Minibinder variants against the cysteine protease YraA

The starting design was a 92-residue minibinder, modelled with its second and third helices lying against the bacterial cysteine protease YraA. All structures and effects on binding described here were computed rather than measured.

Target sequence: MKKNIAILATNGFEESELASPKAYLEEQGWNADIISLKSGTIKAWKDGNWSKEYNVDVVLDQANEADYDALVLPGGVINPDLLRREEAAVNFVRSFFESKKPVAAICHGPQILVDADVLKGRKVTSFFSVKNDLKNAGAQWEDSEVVVDNGLVTSRNPNDLPAFNKKMVEEIKEGKHERQTV

Starting binder sequence: SEFEAEEAVVEEELQGYERRLAAEEDPQLAFELEDLIHELRDLLGFAIAYRRDYEASGGLPEESPEFLELNEIIMGLIRYRMRDFENDVARR

Predicted starting complex, target first:
């Protein structure tokens, strides 16, 4: 069955952490929308510099979680920090947990989960510098290339993308997880 | 400009971390310094690239609320990451 996947990102996202999962999801025959704060484009970050622009498919204030089967949160140092400042972005993320839908987050992408208040008791990984934030929010952090916890898939950096993509798709195919909400 | 002066201050602080890394004998702290330096280099690079792009489009950074807000966020995150690192070190 064709799935609709939300990829929430803004300027400064790590290019491979959006492009690789998006391509992988599309290879499954699924749709993957880029959702962002403003219409137009968002600019990728790659190798310490700006990279190409990606079209925004849906503006966040017009996005409806009910239209999506899963959420993907790419990293980048600044991208998640900008998103977590927006109440609408935090609420959109939280709604996927409330609906028990899979969420996959990589690198700094898990930061917004702190603001969504969904980490208590959850097993996760992330980019190393985010570790304390997640632990202070109640998560059980471990240094692994991928951690899967009842529909929540997390990974550390672009080197983990093969494991991240594989587990992300497996969890999306499994559908809703009763323990995805906290 | 005032923005370039701020960027230069951060660059100097970042070079200080690079010197600390070069002298660090504890492998775990060296690893953490490497991660900090990498992240700060990305943040500073983002700030510089954003300012240059804004100026190249004909904008005046000091007169743009949008530029000022984002620049403030980036610089605040730089200071937060430095503080978070130093607090972790102090807890040892």
């Amino acid at each position: 069955m064709k799935k609709n996947i939300a990829i929430l990102a803004t300027n400064g996202f790590e290019e491979s952490e959006l492009a690789s999962p998006k391509a992988y999801l599309e290879e499954q025959g699924w749709n993957a929308d880029i959702i962002s704060l403003k219409s137009g484009t968002i600019k990728a970050w790659k190798d310490g510099n700006w990279s190409k622009e990606y079209n925004v498919d849906v503006v966040l204030d017009q996005a409806n979680e009910a239209d999506y089967d899963a959420l993907v949160l790419p990293g980048g140092v600044i991208n998640p920090d900008l998103l977590r400042r927006e109440e609408a972005a935090v609420n959109f993320v939280r709604s996927f947990f409330e609906s028990k839908k899979p969420v996959a987050a990589i690198c700094h992408g898990p930061q917004i989960l702190v603001d969504a208040d969904v980490l208590k008791g959850r097993k996760v990984t992330s980019f190393f510098s985010v570790k304390n934030d997640l632990k202070n929010a109640g998560a059980q952090w471990e240094d692994s290339e991928v951690v899967v916890d009842n529909g929540l898939v997390t990974s550390r950096n672009p080197n983990d993308l093969p494991a991240f993509n594989k587990k992300m798709v497996e969890e999306i195919k499994e559908g809703k997880h009763e323990r995805q909400t906290v | 400009s005032e923005f370039e002066a701020e960027e230069a201050v951060v660059e100097e602080e970042l070079q200080g971390y690079e010197r600390r890394l070069a002298a660090e004998e504890d492998p775990q702290l060296a690893f953490e310094l490497e991660d900090l330096i990498h992240e700060l280099r990305d943040l500073l690079g983002f700030a510089i690239a954003y300012r240059r792009d804004y100026e190249a489009s004909g904008g005046l950074p000091e007169e743009s609320p949008e530029f000022l807000e984002l620049n403030e966020i980036i610089m605040g995150l730089i200071r937060y990451r430095m503080r978070d690192f130093e607090n972790d070190v102090a807890r040892r």

Along helix 2, binder E32 rested on target F128, while binder E39 hydrogen-bonded to target H108 and S129. Binder E39 and L43 both met target V77. Further along, binder F46 lay against target W45, W50 and I78, binder A49 touched target W45, and binder D53 hydrogen-bonded to target W50. On helix 3, binder I73 and L77 leaned on target R85 and D81, respectively. Binder Y80 and R81 made polar contacts with target D133, as binder D88 did with target N132.

Each round compared a substitution in the binder with the running best, initially the starting design.

Round 1 tried D42→P, which came out far behind in the prediction. The aspartate, in helix 2, had only grazed target W45, G48 and V77. The variant could not be placed reliably on the target, so its contacts were unknown. Proline lacks the backbone hydrogen needed for helical bonding and may have distorted the helix.

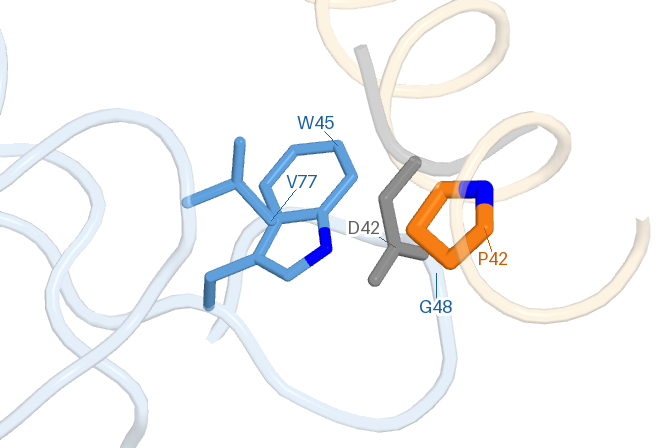
Binder D42→P beside target W45, G48 and V77, with the old side chain in gray, the new one in orange and target residues in blue. Here and below, any dashes link polar atoms that lie close in one sampled model; some don't hold up in repeat predictions, and the text doesn't count them.

In round 2, E66→D left predicted binding about the same. Neither side chain at this helix 3 position kept in touch with the target, which probably made shortening it harmless. A hydrogen bond appeared between binder D42 and target W45, without evident benefit.

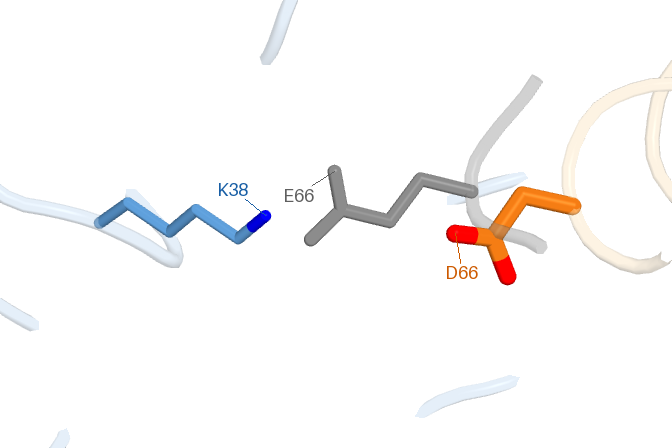
Binder E66→D, shown with target K38.

Round 3 introduced D42→M, and predicted binding was weaker. Methionine settled against target V77, which the aspartate had merely brushed along with target W45 and G48. The decline despite closer packing suggested that this spot preferred a short polar group to a long hydrophobic one.

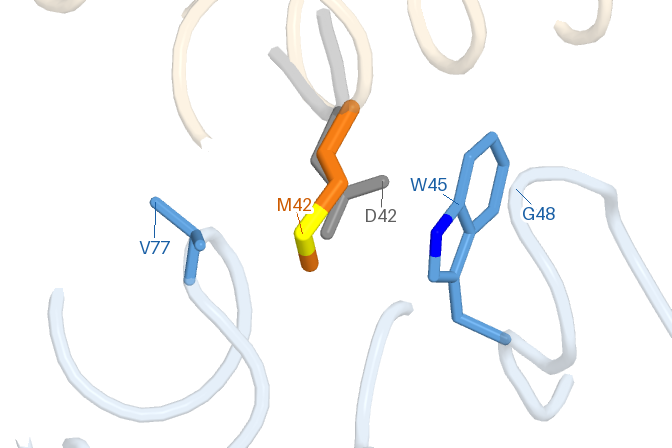
Binder D42→M near target W45, G48 and V77.

The substitution in round 4, G45→S, came out level with the running best in silico. The helix 2 glycine had skimmed target W45, whereas serine rested on target G48. There appeared to be room for a small side chain here, but little reward for it.

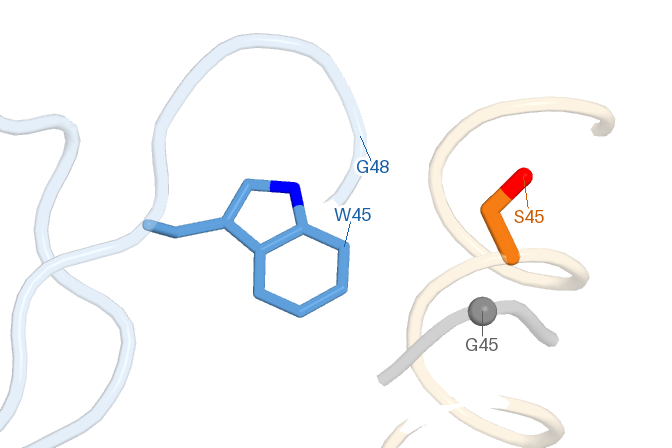
Binder G45→S beside target W45 and G48.

Round 5 tested L60→A, with no appreciable change in the prediction. This loop position had no lasting contact with the target as either leucine or alanine, consistent with a place outside the interface. Elsewhere, binder L43 picked up a contact with target I78.

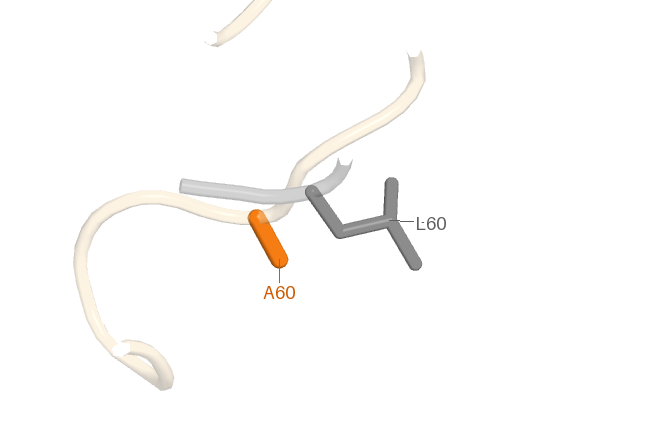
Binder L60→A, with no target residue near enough to be drawn.

In round 6, D84→I was predicted neither to stabilize nor to destabilize the complex. The helix 3 aspartate had lain just within reach of target S129 and N132, and isoleucine found no consistent partner. The salt bridge from binder R81 to target D133 also disappeared, suggesting that the modelled complex did not depend heavily on it.

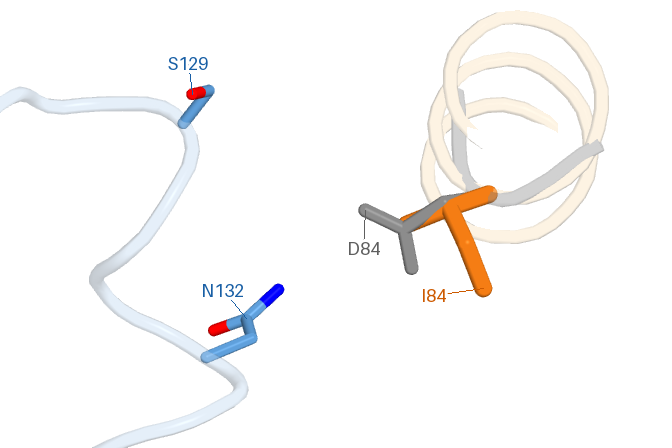
Binder D84→I near target S129 and N132.

With E39→T in round 7, predicted binding was essentially unchanged. Threonine stayed against target V77 but gave up the glutamate's hydrogen bonds to target H108 and S129. Binder D88 also lost its bond to target N132, while binder R81 gained one to the backbone of target S129. That gain may have offset the losses, or the lost bonds may have offered little over bonding to water.

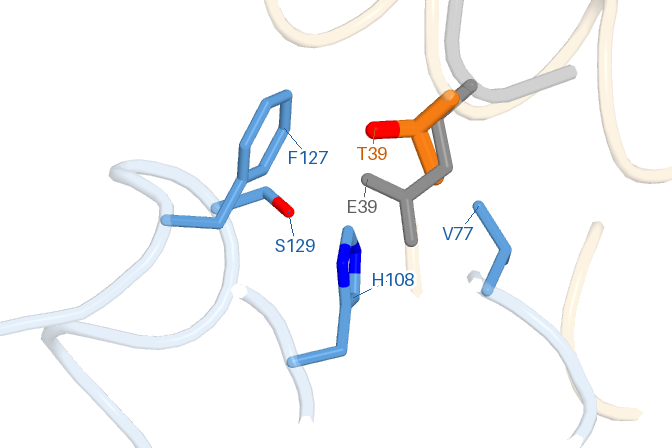
Binder E39→T among target V77, H108, F127 and S129.

Round 8 brought D88→L, which performed much like the running best in silico. The aspartate's hydrogen bond to target N132 gave way to leucine packing against target F128, and binder L43 reached target I78. The trade of polar for hydrophobic contact seemed roughly even.

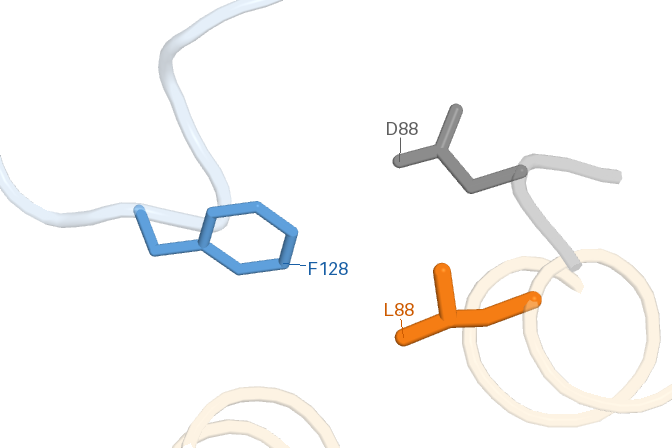
Binder D88→L near target F128, with the old binder superimposed on the new pose.

In round 9, D53→N underperformed in silico, and the starting design remained the running best. The aspartate had hydrogen-bonded to target W50, which asparagine only grazed, and the bond from binder D88 to target N132 was lost too. Because the two side chains are nearly the same size, the result pointed to a role for the charged carboxylate, a better acceptor for the tryptophan's ring NH.

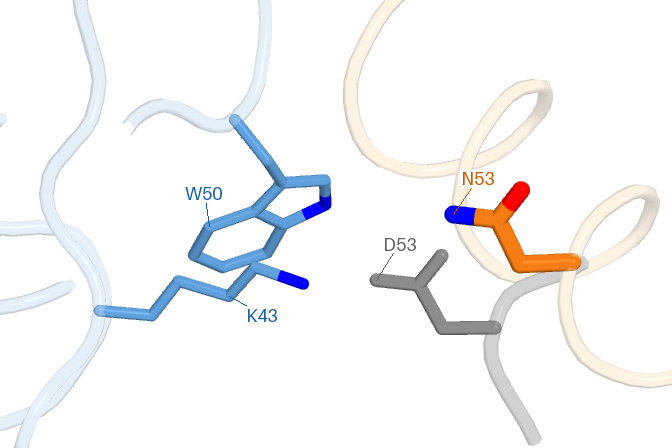
Binder D53→N beside target K43 and W50.

Round 10 tried F46→L, which came out far ahead in the prediction and became the running best. Leucine touched the same target residues as phenylalanine had, W45, W50 and I78, and binder Y50 now lay against target W50 as well. The smaller, still hydrophobic side chain may have fitted this patch more comfortably, letting the next turn of helix 2 settle onto the tryptophan.

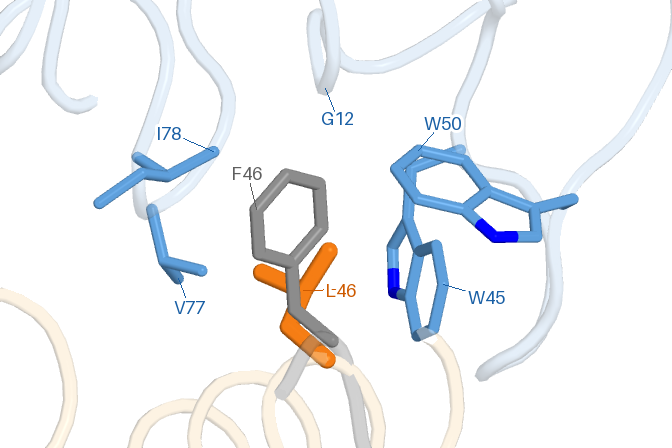
Binder F46→L among target G12, W45, W50, V77 and I78.

Round 11 added D42→I to the design carrying L46, and predicted binding was much weaker, so it was not kept. In this background the aspartate hydrogen-bonded to target W45 and rested on target V77, although it sat near the like charge of target E14. Isoleucine removed that charge and packed against both W45 and V77, but could not make the hydrogen bond. As with methionine, hydrophobic contact seemed a poor replacement for a small polar group.

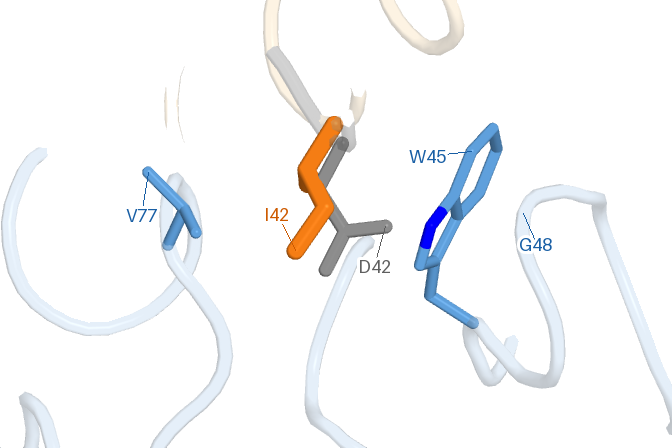
Binder D42→I near target W45, G48 and V77.

In round 12, D35→H outperformed the running best in silico and was carried forward alongside L46. The helix 2 aspartate had contacted target F127, while histidine lay against both F127 and F128. Binder E39 lost a contact it had by then with target F127. A largely neutral ring probably suited these aromatic side chains better than a carboxylate did.

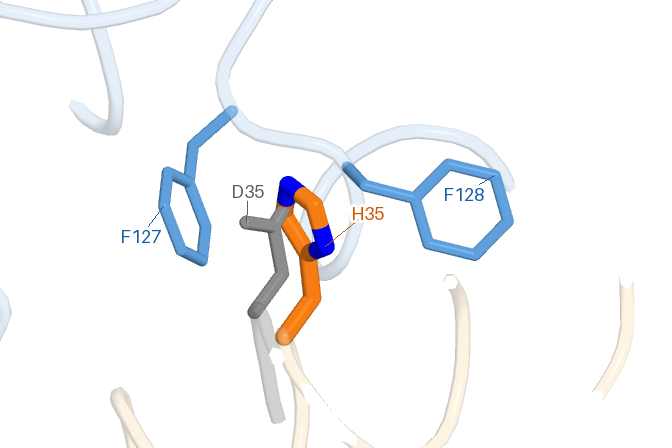
Binder D35→H beside target F127 and F128.

The substitution in round 13, D53→I, was predicted to destabilize the complex greatly and was dropped. In the running best, the aspartate formed a salt bridge with target K43 as well as its hydrogen bond to target W50. No dependable arrangement emerged for the variant, but an isoleucine side chain can supply neither interaction. Together with the asparagine result, this implied a need for negative charge here.

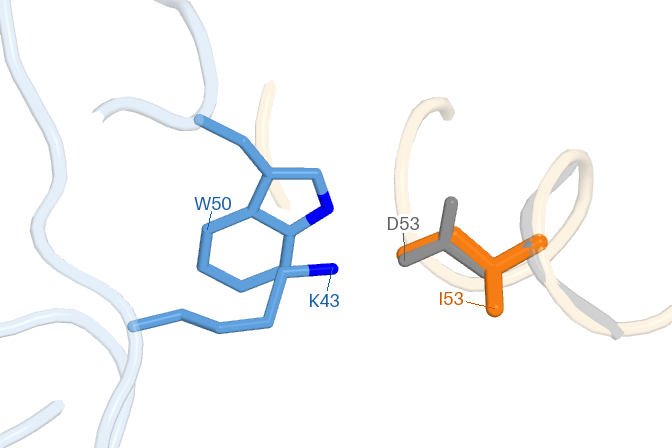
Binder D53→I near target K43 and W50, with the variant superimposed on the earlier design's pose.

Round 14 tested I74→N, which underperformed by a wide margin in silico and was set aside. Both side chains made only glancing contact with target I78, so the contacts did not explain the result. One possibility was that isoleucine supported helix 3 within the binder's own fold, a role ill suited to polar asparagine.

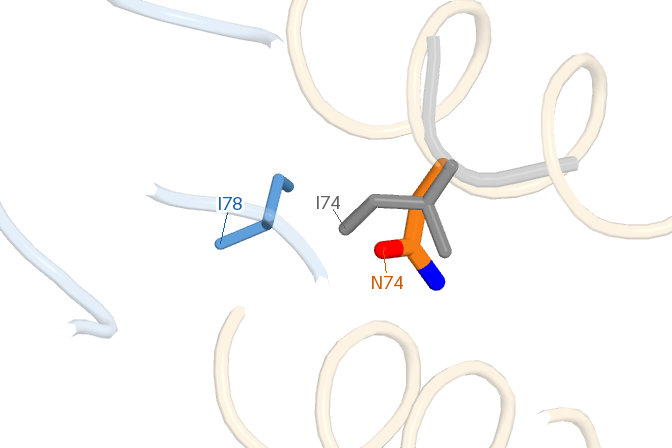
Binder I74→N, shown with target I78.

In round 15, H35→M came out about even in the prediction, and histidine was retained. Methionine covered target F127 and F128 as histidine had, and binder E39 regained its contact with target F127. This suggested that the position rewarded an uncharged side chain able to reach both phenylalanines, with or without a ring.

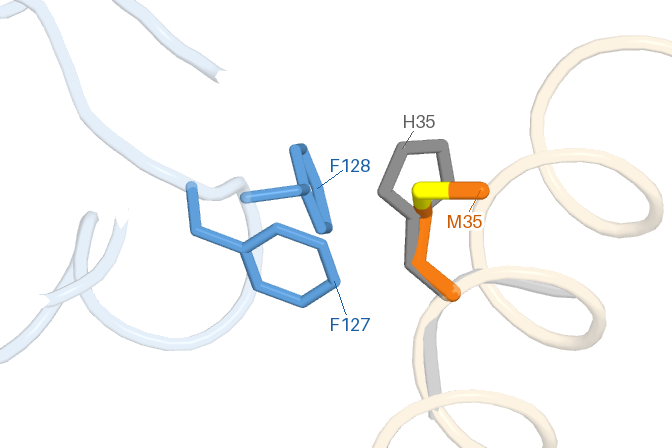
Binder H35→M beside target F127 and F128.

The best design overall carried F46→L + D35→H. Its predicted binding was much stronger than that of the starting design, and its interface was modelled with confidence.

Final binder sequence: SEFEAEEAVVEEELQGYERRLAAEEDPQLAFELEHLIHELRDLLGLAIAYRRDYEASGGLPEESPEFLELNEIIMGLIRYRMRDFENDVARR

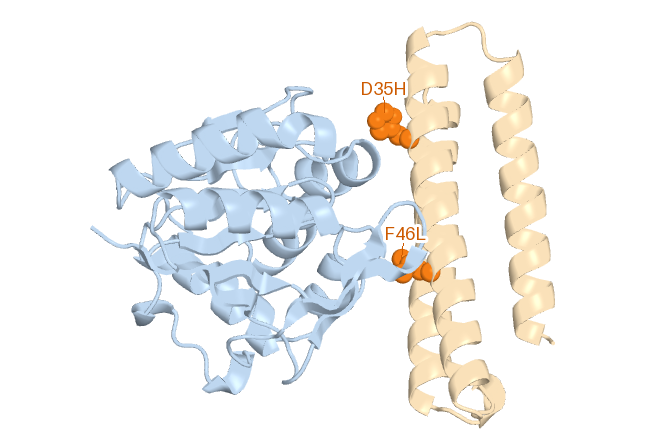
The whole final complex, with the target in pale blue, the binder in pale orange and the side chains from F46→L + D35→H as orange spheres.

Against YraA, the predictions favored a helix 2 that spanned two aromatic patches. At target W45, W50 and I78, they much preferred leucine to phenylalanine at binder position 46, with binder A49 and Y50 packing alongside. At target F127 and F128, histidine or methionine served at binder position 35, accompanied in the final model by binder F31 and E32 on F128. They also favored keeping two binder aspartates beside the tryptophans: D42 for target W45, and D53 for target K43 and W50.

Helix 3 added polar contacts around target S129, N132 and D133, although binder positions 84 and 88 tolerated the substitutions tried, as did 39, 45, 60 and 66. The changes to avoid, as far as the predictions went, were proline or a hydrophobic side chain at binder position 42, loss of the carboxylate at 53, and a polar replacement such as asparagine for the isoleucine at 74.